The binder covers a surface made of a loop-rich stretch near the target's N-terminus and several neighboring strands, with a mixture of aromatic, aliphatic and charged side chains. The target is a ricin B lectin domain-containing protein from Nocardia ninae, possibly just one domain of it, and the binder is a 65-residue, three-helix minibinder. Nothing here is measured: the structures are predicted, and each effect on binding reflects how a model judges the interface.

Target sequence: MAVASTAAMAAPAQASDGVSRPPESLGSGLYFVNHATGKCLEVSNNDGRNGARVQQWKCEDQDSAYWTSHYDDSTGENLYFFTPVSHPTKCLEIADYSKQNGAKAQLWDCVGQANAYWRWKDDRIDGVYRSFFVNLHSGKCLEIADANQSNGAVAQQWDCVGQRNAFWDDKYQP

Starting binder: MTESEKLILEILEIFKEDFPEYYDEVVDEFFDKIEKFGVDVDDIEELIQMYAKLYFRYAIRVKNR

Modelled complex:
């Protein structure tokens, strides 16, 4: 079942000379770049199966690092879920319905479970307005474990304590 | 009027044109973030960055309706 919206995006009107509309039509996805490591959230080996590992990797325009963002207002809570562009029926979730620090991020079928829903929040850190993602089920933040600088470092959840490795910049790829 | 004031008015017009269903909410959020985070409204780059993040966030909402 496709979870991506089939509605055409509203085309921006050309109403302003001094301000450009962001290019929301640049393909179907974007990178999420970890603030602490400078690396992109990706699906390991672009694996489309349930349980596929989600990790960071150098941002190299790889298909495995493109995500589609979806908004769900059915509960009035302004929730989001994220699907890999290559695997649009799979959702970014926290494994095993866990509420524990260190529980790993993975892919799983988009079945409406709370551990695949995120509150997309923003805060100013290091002079820049950046995003962090709070898991609906656990109340914890998506981060790169231990701010590990290596390719392949796992994405996981951890208490939201303002840590730099839980902040993300969204980047459009040309 | 200043360049930043002109920019803000253009941003509000874009929010009104593109997100009419969410206009009050996106405008409230825009000014709340400026106040809460101490954004220097004369810093054009910072205003554009905040505008872009909010625009994308609400464009997702419109697409997902």

At the start, binder helix 1 lies along target V19 and R21, helix 2 touches target D123 and Y129, and helix 3 spans the site. Each variant is made from and compared with the parent, the best design so far. Residues belong to the binder unless marked as the target's.

Q: What happens with E35K and M50I, in helices 2 and 3?

A: Predicted binding is much stronger, and this variant becomes the parent. M50 has no steady target contact, whereas I50 packs against target Y129, a reasonable partner for a branched hydrophobic side chain. Position 35 reverses its charge without gaining a steady contact. The new packing may explain the gain, but neither mutation is tested alone.

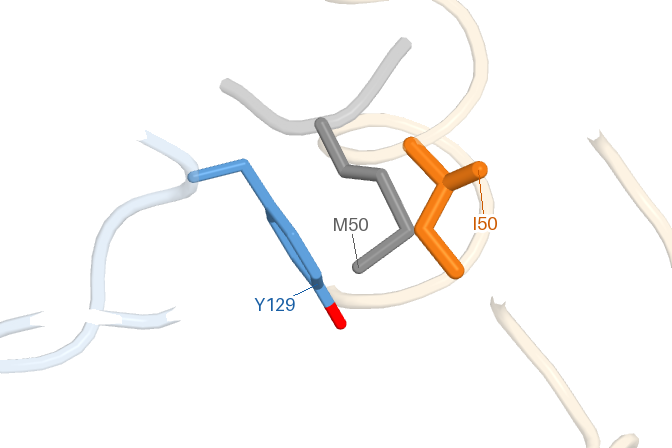
M50I beside target Y129, with the old side chain in gray, the new one in orange and the target in blue. Throughout, dashed lines are the polar contacts of just the one model drawn; the discussion ignores those that don't recur across predictions.

Q: How do E10Q, K53G and F56L fare together?

A: They are predicted to destabilize the complex greatly, and the model cannot place the binder reliably. In the parent, E10 in helix 1 touches target V19. In helix 3, F56 rests on target P22 and Y172, while K53 forms salt bridges with target D122 and D170 and a hydrogen bond with target S131. Glycine can do none of this and favors helices poorly, making K53G a likely contributor.

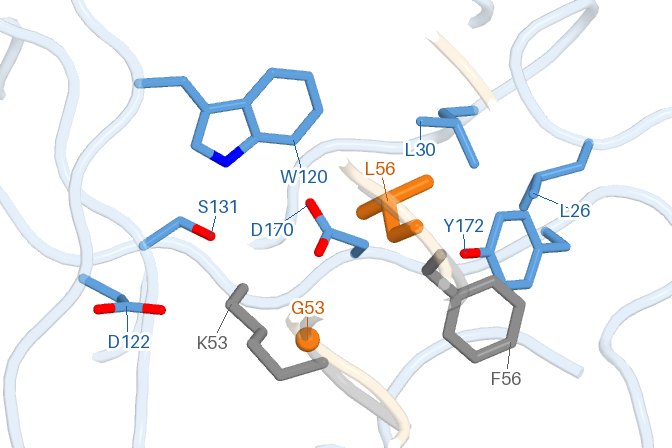
F56L and K53G with target L26, W120, D122, S131, D170 and Y172.

Q: What about F56R with R61K, in the loop after helix 3?

A: The variant ranks far lower, and the binder shifts. R56 still touches target Y172 but loses target P22, putting a charge where a nonpolar ring sat. K61 keeps arginine's contact with target Y71, but hydrogen-bonds to target N78 instead of Y80. Either change could be costly.

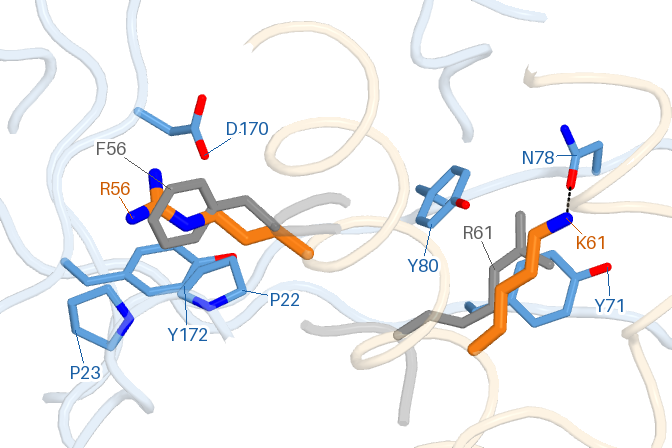
F56R and R61K with target P22, Y71, N78, Y80 and Y172.

Q: What comes of E46L, Y55L and A59L, all in helix 3?

A: The modelled interaction gets much weaker, with no dependable placement. The parent's E46 forms a salt bridge with target R124 and a hydrogen bond with target Y129, both impossible for a leucine side chain. Y55 lies against target R21 and P22, and A59 only grazes target L26. Losing the polar pairing may matter, though all three mutations could contribute.

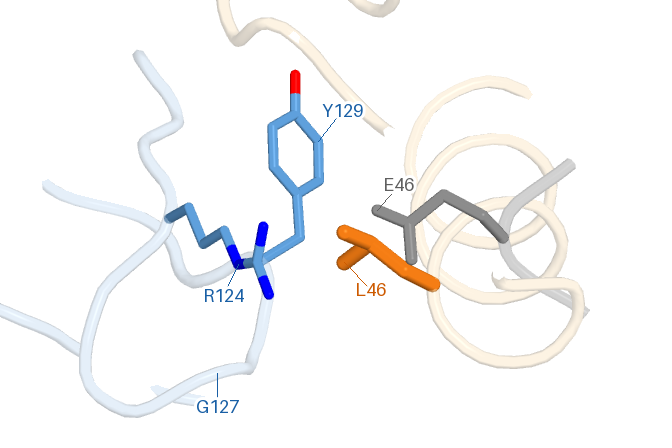
E46L with target R124, G127 and Y129.

Q: What do E10Q, F31K and K63A do?

A: They are predicted to weaken binding sharply, leaving the binder's position uncertain. In the parent, E10 touches target V19 and K63, in the tail, touches target L26. F31 in helix 2 has no steady target contact, so lysine there might instead disturb the binder's own packing.

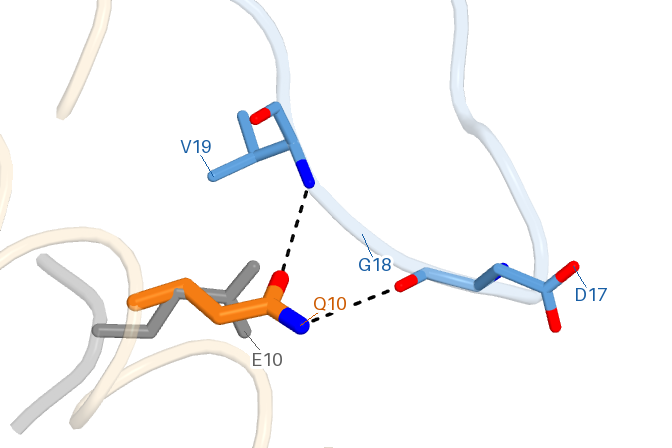
E10Q with target D17, G18 and V19.

Q: How does the design respond to D18W and A59F?

A: It ranks lower, and the binder moves. D18 in helix 1 forms a salt bridge with target R21, while A59 sits at the edge of target L26. Neither new aromatic ring finds a steady partner, so the variant appears to give up a charge pair for unused bulk.

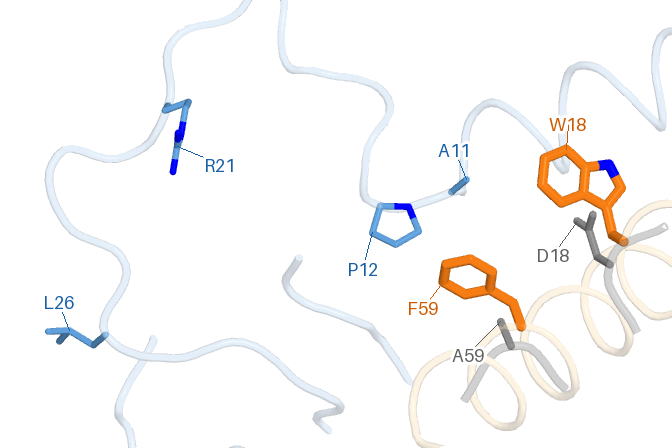
A59F and D18W with target A11, P12, R21 and L26.

Q: What is the effect of F37Y and Y55F?

A: Predicted binding is essentially unchanged, and the parent stays. In helix 2, Y37 keeps phenylalanine's packing on target D123, R124 and Y129, adding hydrogen bonds to target D123 and the target R124 backbone. F55 meets target R21 and P22 as tyrosine does. The rings seem to matter more than the hydroxyls, although opposing effects could cancel.

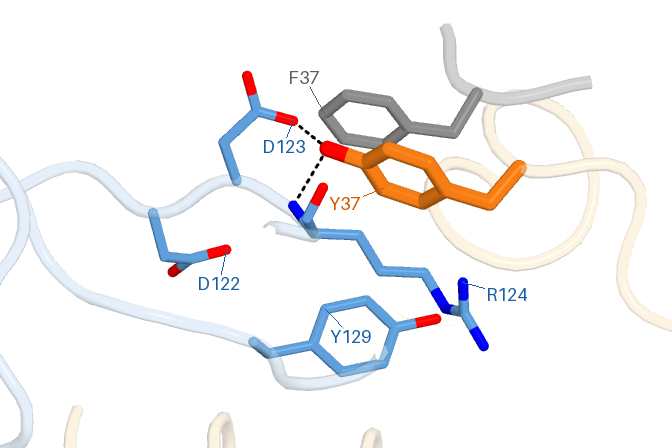
F37Y with target D122, D123, R124 and Y129.

Q: How do I14V and I50L compare with the parent?

A: The pair is predicted to destabilize the complex substantially. Yet V14 in helix 1 still touches target R21, and L50 still touches target Y129. Elsewhere, Y22 loses its hydrogen bond to target D73 and K33 its salt bridge to target D122. The contacts at the mutated positions do not explain the drop.

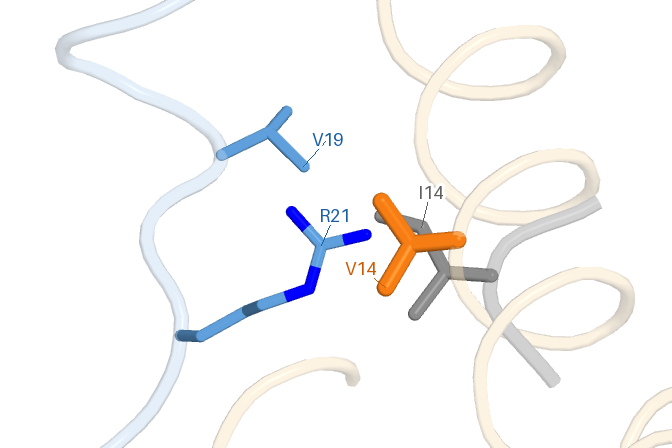
I14V with target V19 and R21.

Q: What does F56L do on its own?

A: Predicted binding is weaker. The F56 ring packs on target P22 and Y172, whereas leucine meets target L26, L30 and D170. In this parent, the new packing apparently does not make up for the old.

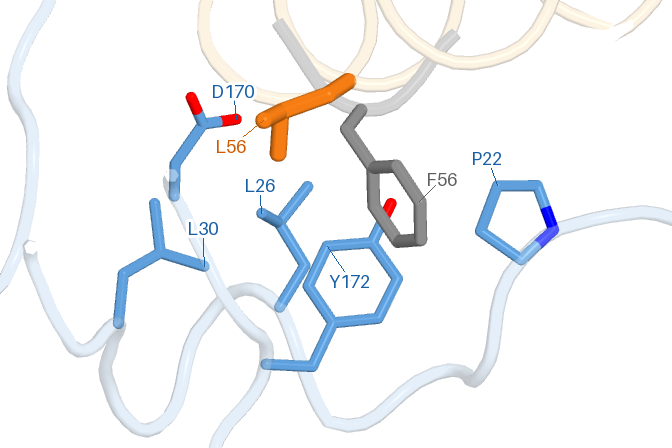
F56L with target P22, L26, L30, D170 and Y172.

Q: And K63I on its own?

A: It ranks much lower. The tail residue trades contact with target L26 for target M9 and E24, while I60 moves from target Y172 to S69 and Y80. Replacing a flexible, charged side chain with a branched, nonpolar one may reposition this end of the binder unfavorably.

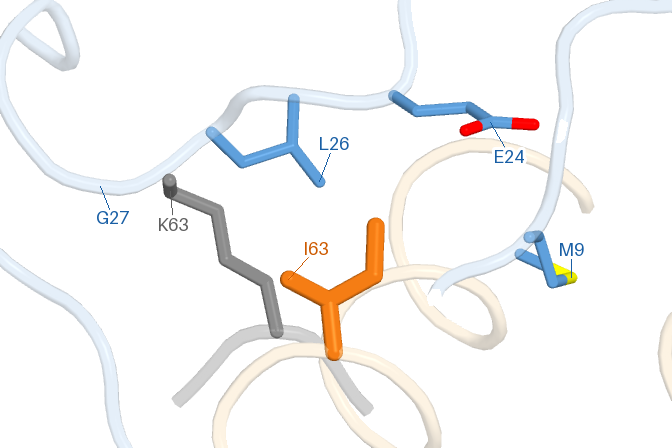
K63I with target M9, E24, L26 and G27.

Q: What follows from E29D, Y55Q and F56L?

A: The modelled interaction gets far weaker. In helix 2, E29 lies near the like-charged target D122, and the shorter D29 avoids it. Q55 still reaches target R21 and P22, but without a flat ring. L56 loses target P22, keeps target Y172 and adds target L26, W120 and D170. Any relief from repulsion seems outweighed, perhaps by the loss of both aromatics.

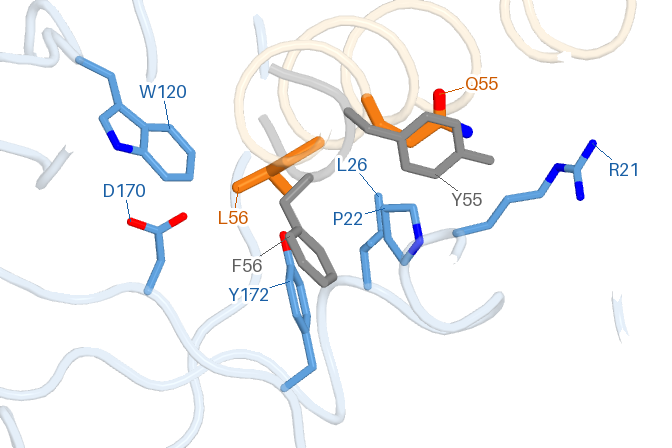
F56L and Y55Q with target R21, P22, L26, W120, D170 and Y172.

Q: What happens with K33M, F56L and N64S?

A: They are predicted to strengthen binding, and all three pass into the new parent. The binder shifts. In helix 2, position 33 trades a salt bridge with target D122 for nonpolar packing on target Y129. L56 leaves target P22 and Y172 for target L26, W120 and D170. In the tail, N64 hydrogen-bonds to target S69, whereas S64 bonds to the target Y71 backbone. Since F56L alone ranks lower, the benefit probably comes from the other mutations or the combination.

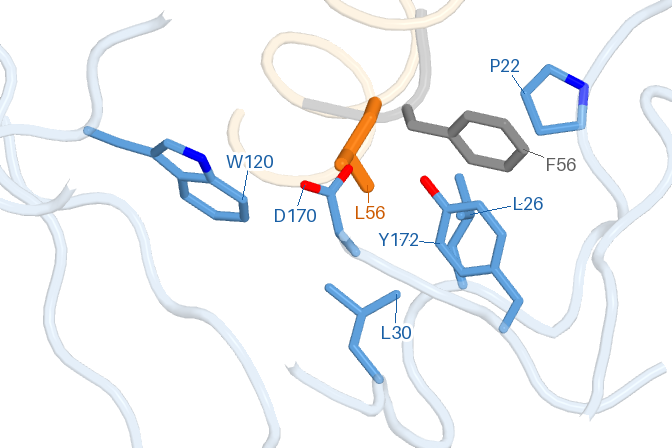
F56L with target P22, L26, L30, W120, D170 and Y172.

Q: How do D18H, F37W and R61E fare?

A: Predicted binding is far weaker, and no trustworthy arrangement emerges. D18H removes the acid paired with target R21. F37W enlarges a ring fitted against target D123, R124 and Y129, and R61E reverses the charge of a residue that hydrogen-bonds to target Y71. Any of these could be responsible.

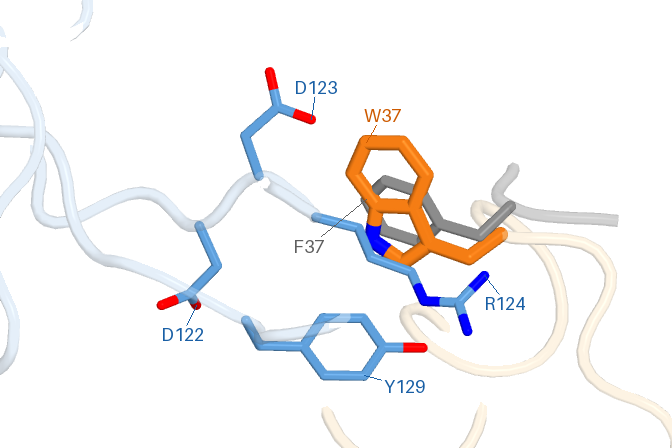
F37W with target D122, D123, R124 and Y129.

Q: What about Q49L, I50M and S64T?

A: This variant ranks well below the parent. L49 in helix 3 still touches target Y129 but loses glutamine's hydrogen bond to its backbone. M50 also keeps touching target Y129, and T64 retains the bond to the target Y71 backbone while packing on target S69 instead. With so much preserved, the contacts only partly explain the large loss.

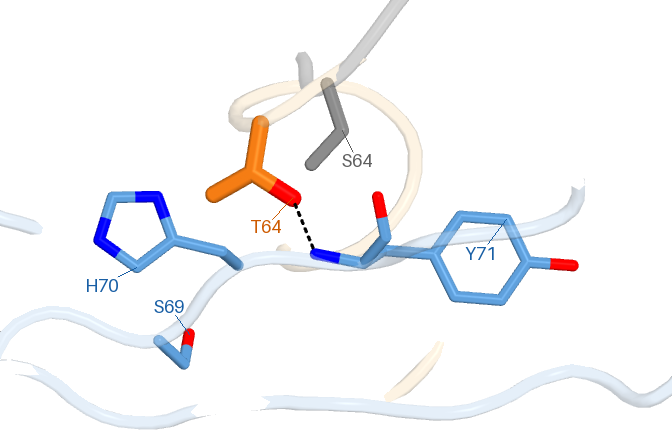
S64T with target S69, H70 and Y71.

Q: What do Q49V and R57T change?

A: They are predicted to weaken binding greatly, and the binder is displaced. V49 loses glutamine's contacts with target Y129. R57 in helix 3 packs on target W120, hydrogen-bonds to its backbone and pairs with target D122, whereas threonine only skims target D122 and D170. Both replacements seem too short to do the same work, and both are β-branched, which helices tend to disfavor.

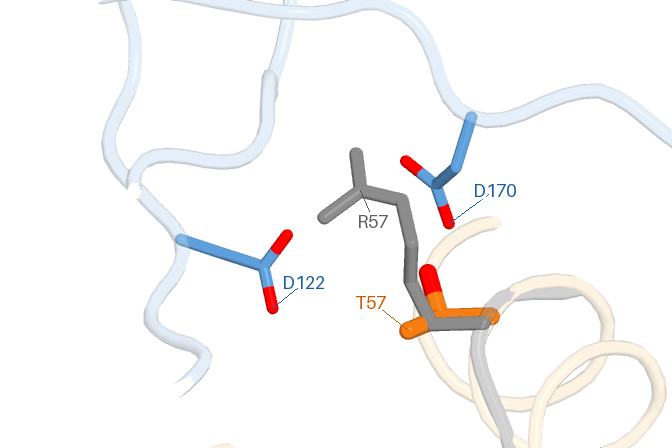
R57T with target D122 and D170, the old binder laid onto the new pose.

Q: What does E25L do in helix 2?

A: It is predicted to stabilize the complex and is carried forward. E25 only brushes target N78, and L25 has no steady target contact. The binder shifts, however, and Y22 now packs on and hydrogen-bonds to target Y71. The benefit looks indirect, perhaps from removing an acid near an acidic surface.

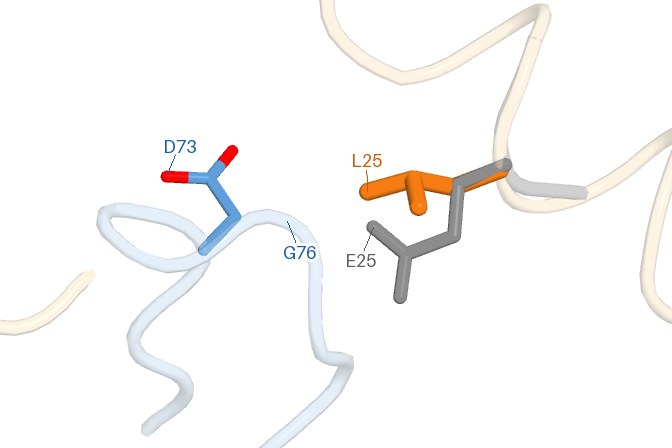
E25L with target D73 and G76, the old binder laid onto the new pose.

Q: What is the result of K53G with K63A?

A: The modelled interaction gets much weaker, and the binder slides. G53 loses lysine's salt bridges to target D122 and D170, its hydrogen bond to target S131 and its packing on target Y129 and R130. A63 loses packing on target Y71 and a salt bridge to target D73. Both lysines complement target acids, so the cost may be shared.

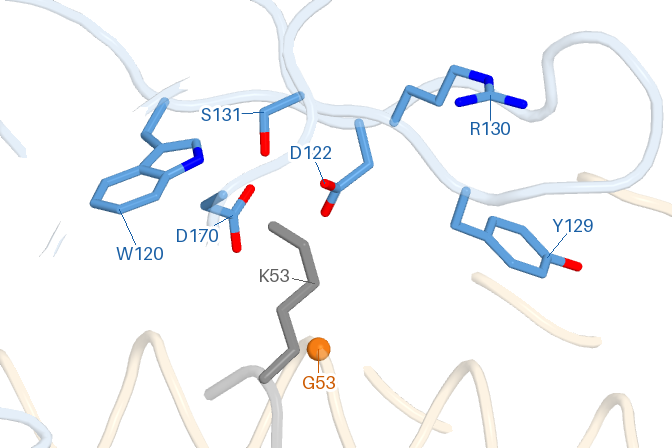
K53G with target W120, D122, Y129, R130, S131 and D170.

Q: What does I14V do alone?

A: The variant ranks about level with the parent, which is kept. Valine touches target V19 and R21 just as isoleucine does. This suggests that I50L drives the earlier loss with I14V and I50L, although that parent differs.

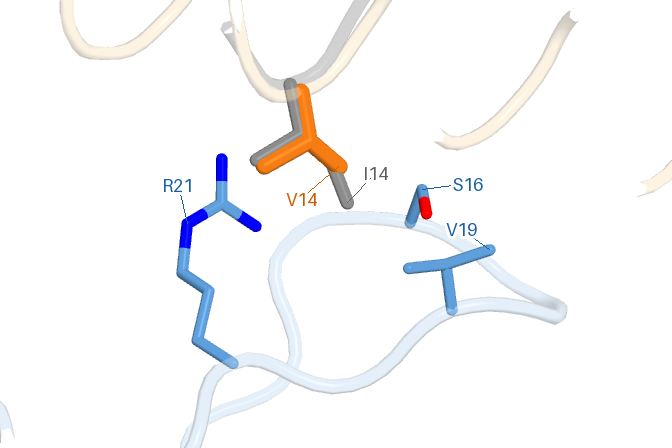
I14V with target S16, V19 and R21.

The best design overall carries E25L, K33M, E35K, M50I, F56L and N64S. It ranks far above the start, with a confidently predicted interface.

Final binder: MTESEKLILEILEIFKEDFPEYYDLVVDEFFDMIKKFGVDVDDIEELIQIYAKLYLRYAIRVKSR

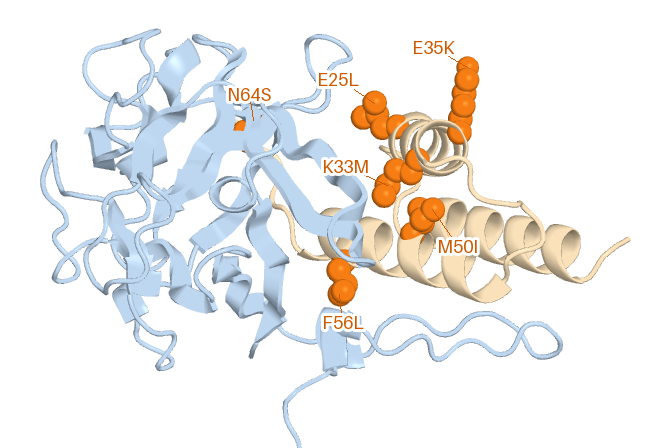
The whole final complex, with the target in pale blue, the binder in pale orange and side chains that differ from the start as orange spheres.

The predictions favor long, basic side chains at binder positions 53 and 57, facing the acidic patch of target D122 and D170, along with arginine at 61 and lysine at 63 near target Y71. They favor acids at 18 and 46, opposite target R21 and R124. Around target Y129, they favor isoleucine at 50, methionine at 33, glutamine at 49 and phenylalanine or tyrosine at 37. An aromatic ring at 55 suits target R21 and P22, and either isoleucine or valine serves at 14. Leucine is preferred to glutamate at 25, while leucine at 56 appears in a gain only alongside M33 and S64.

The predictions disfavor shortening or neutralizing the charged anchors, adding bulk at 59, and assuming that similar hydrophobic residues are interchangeable at 50. Most of these preferences come from combined mutations, so the overall pattern is better supported than any single assignment.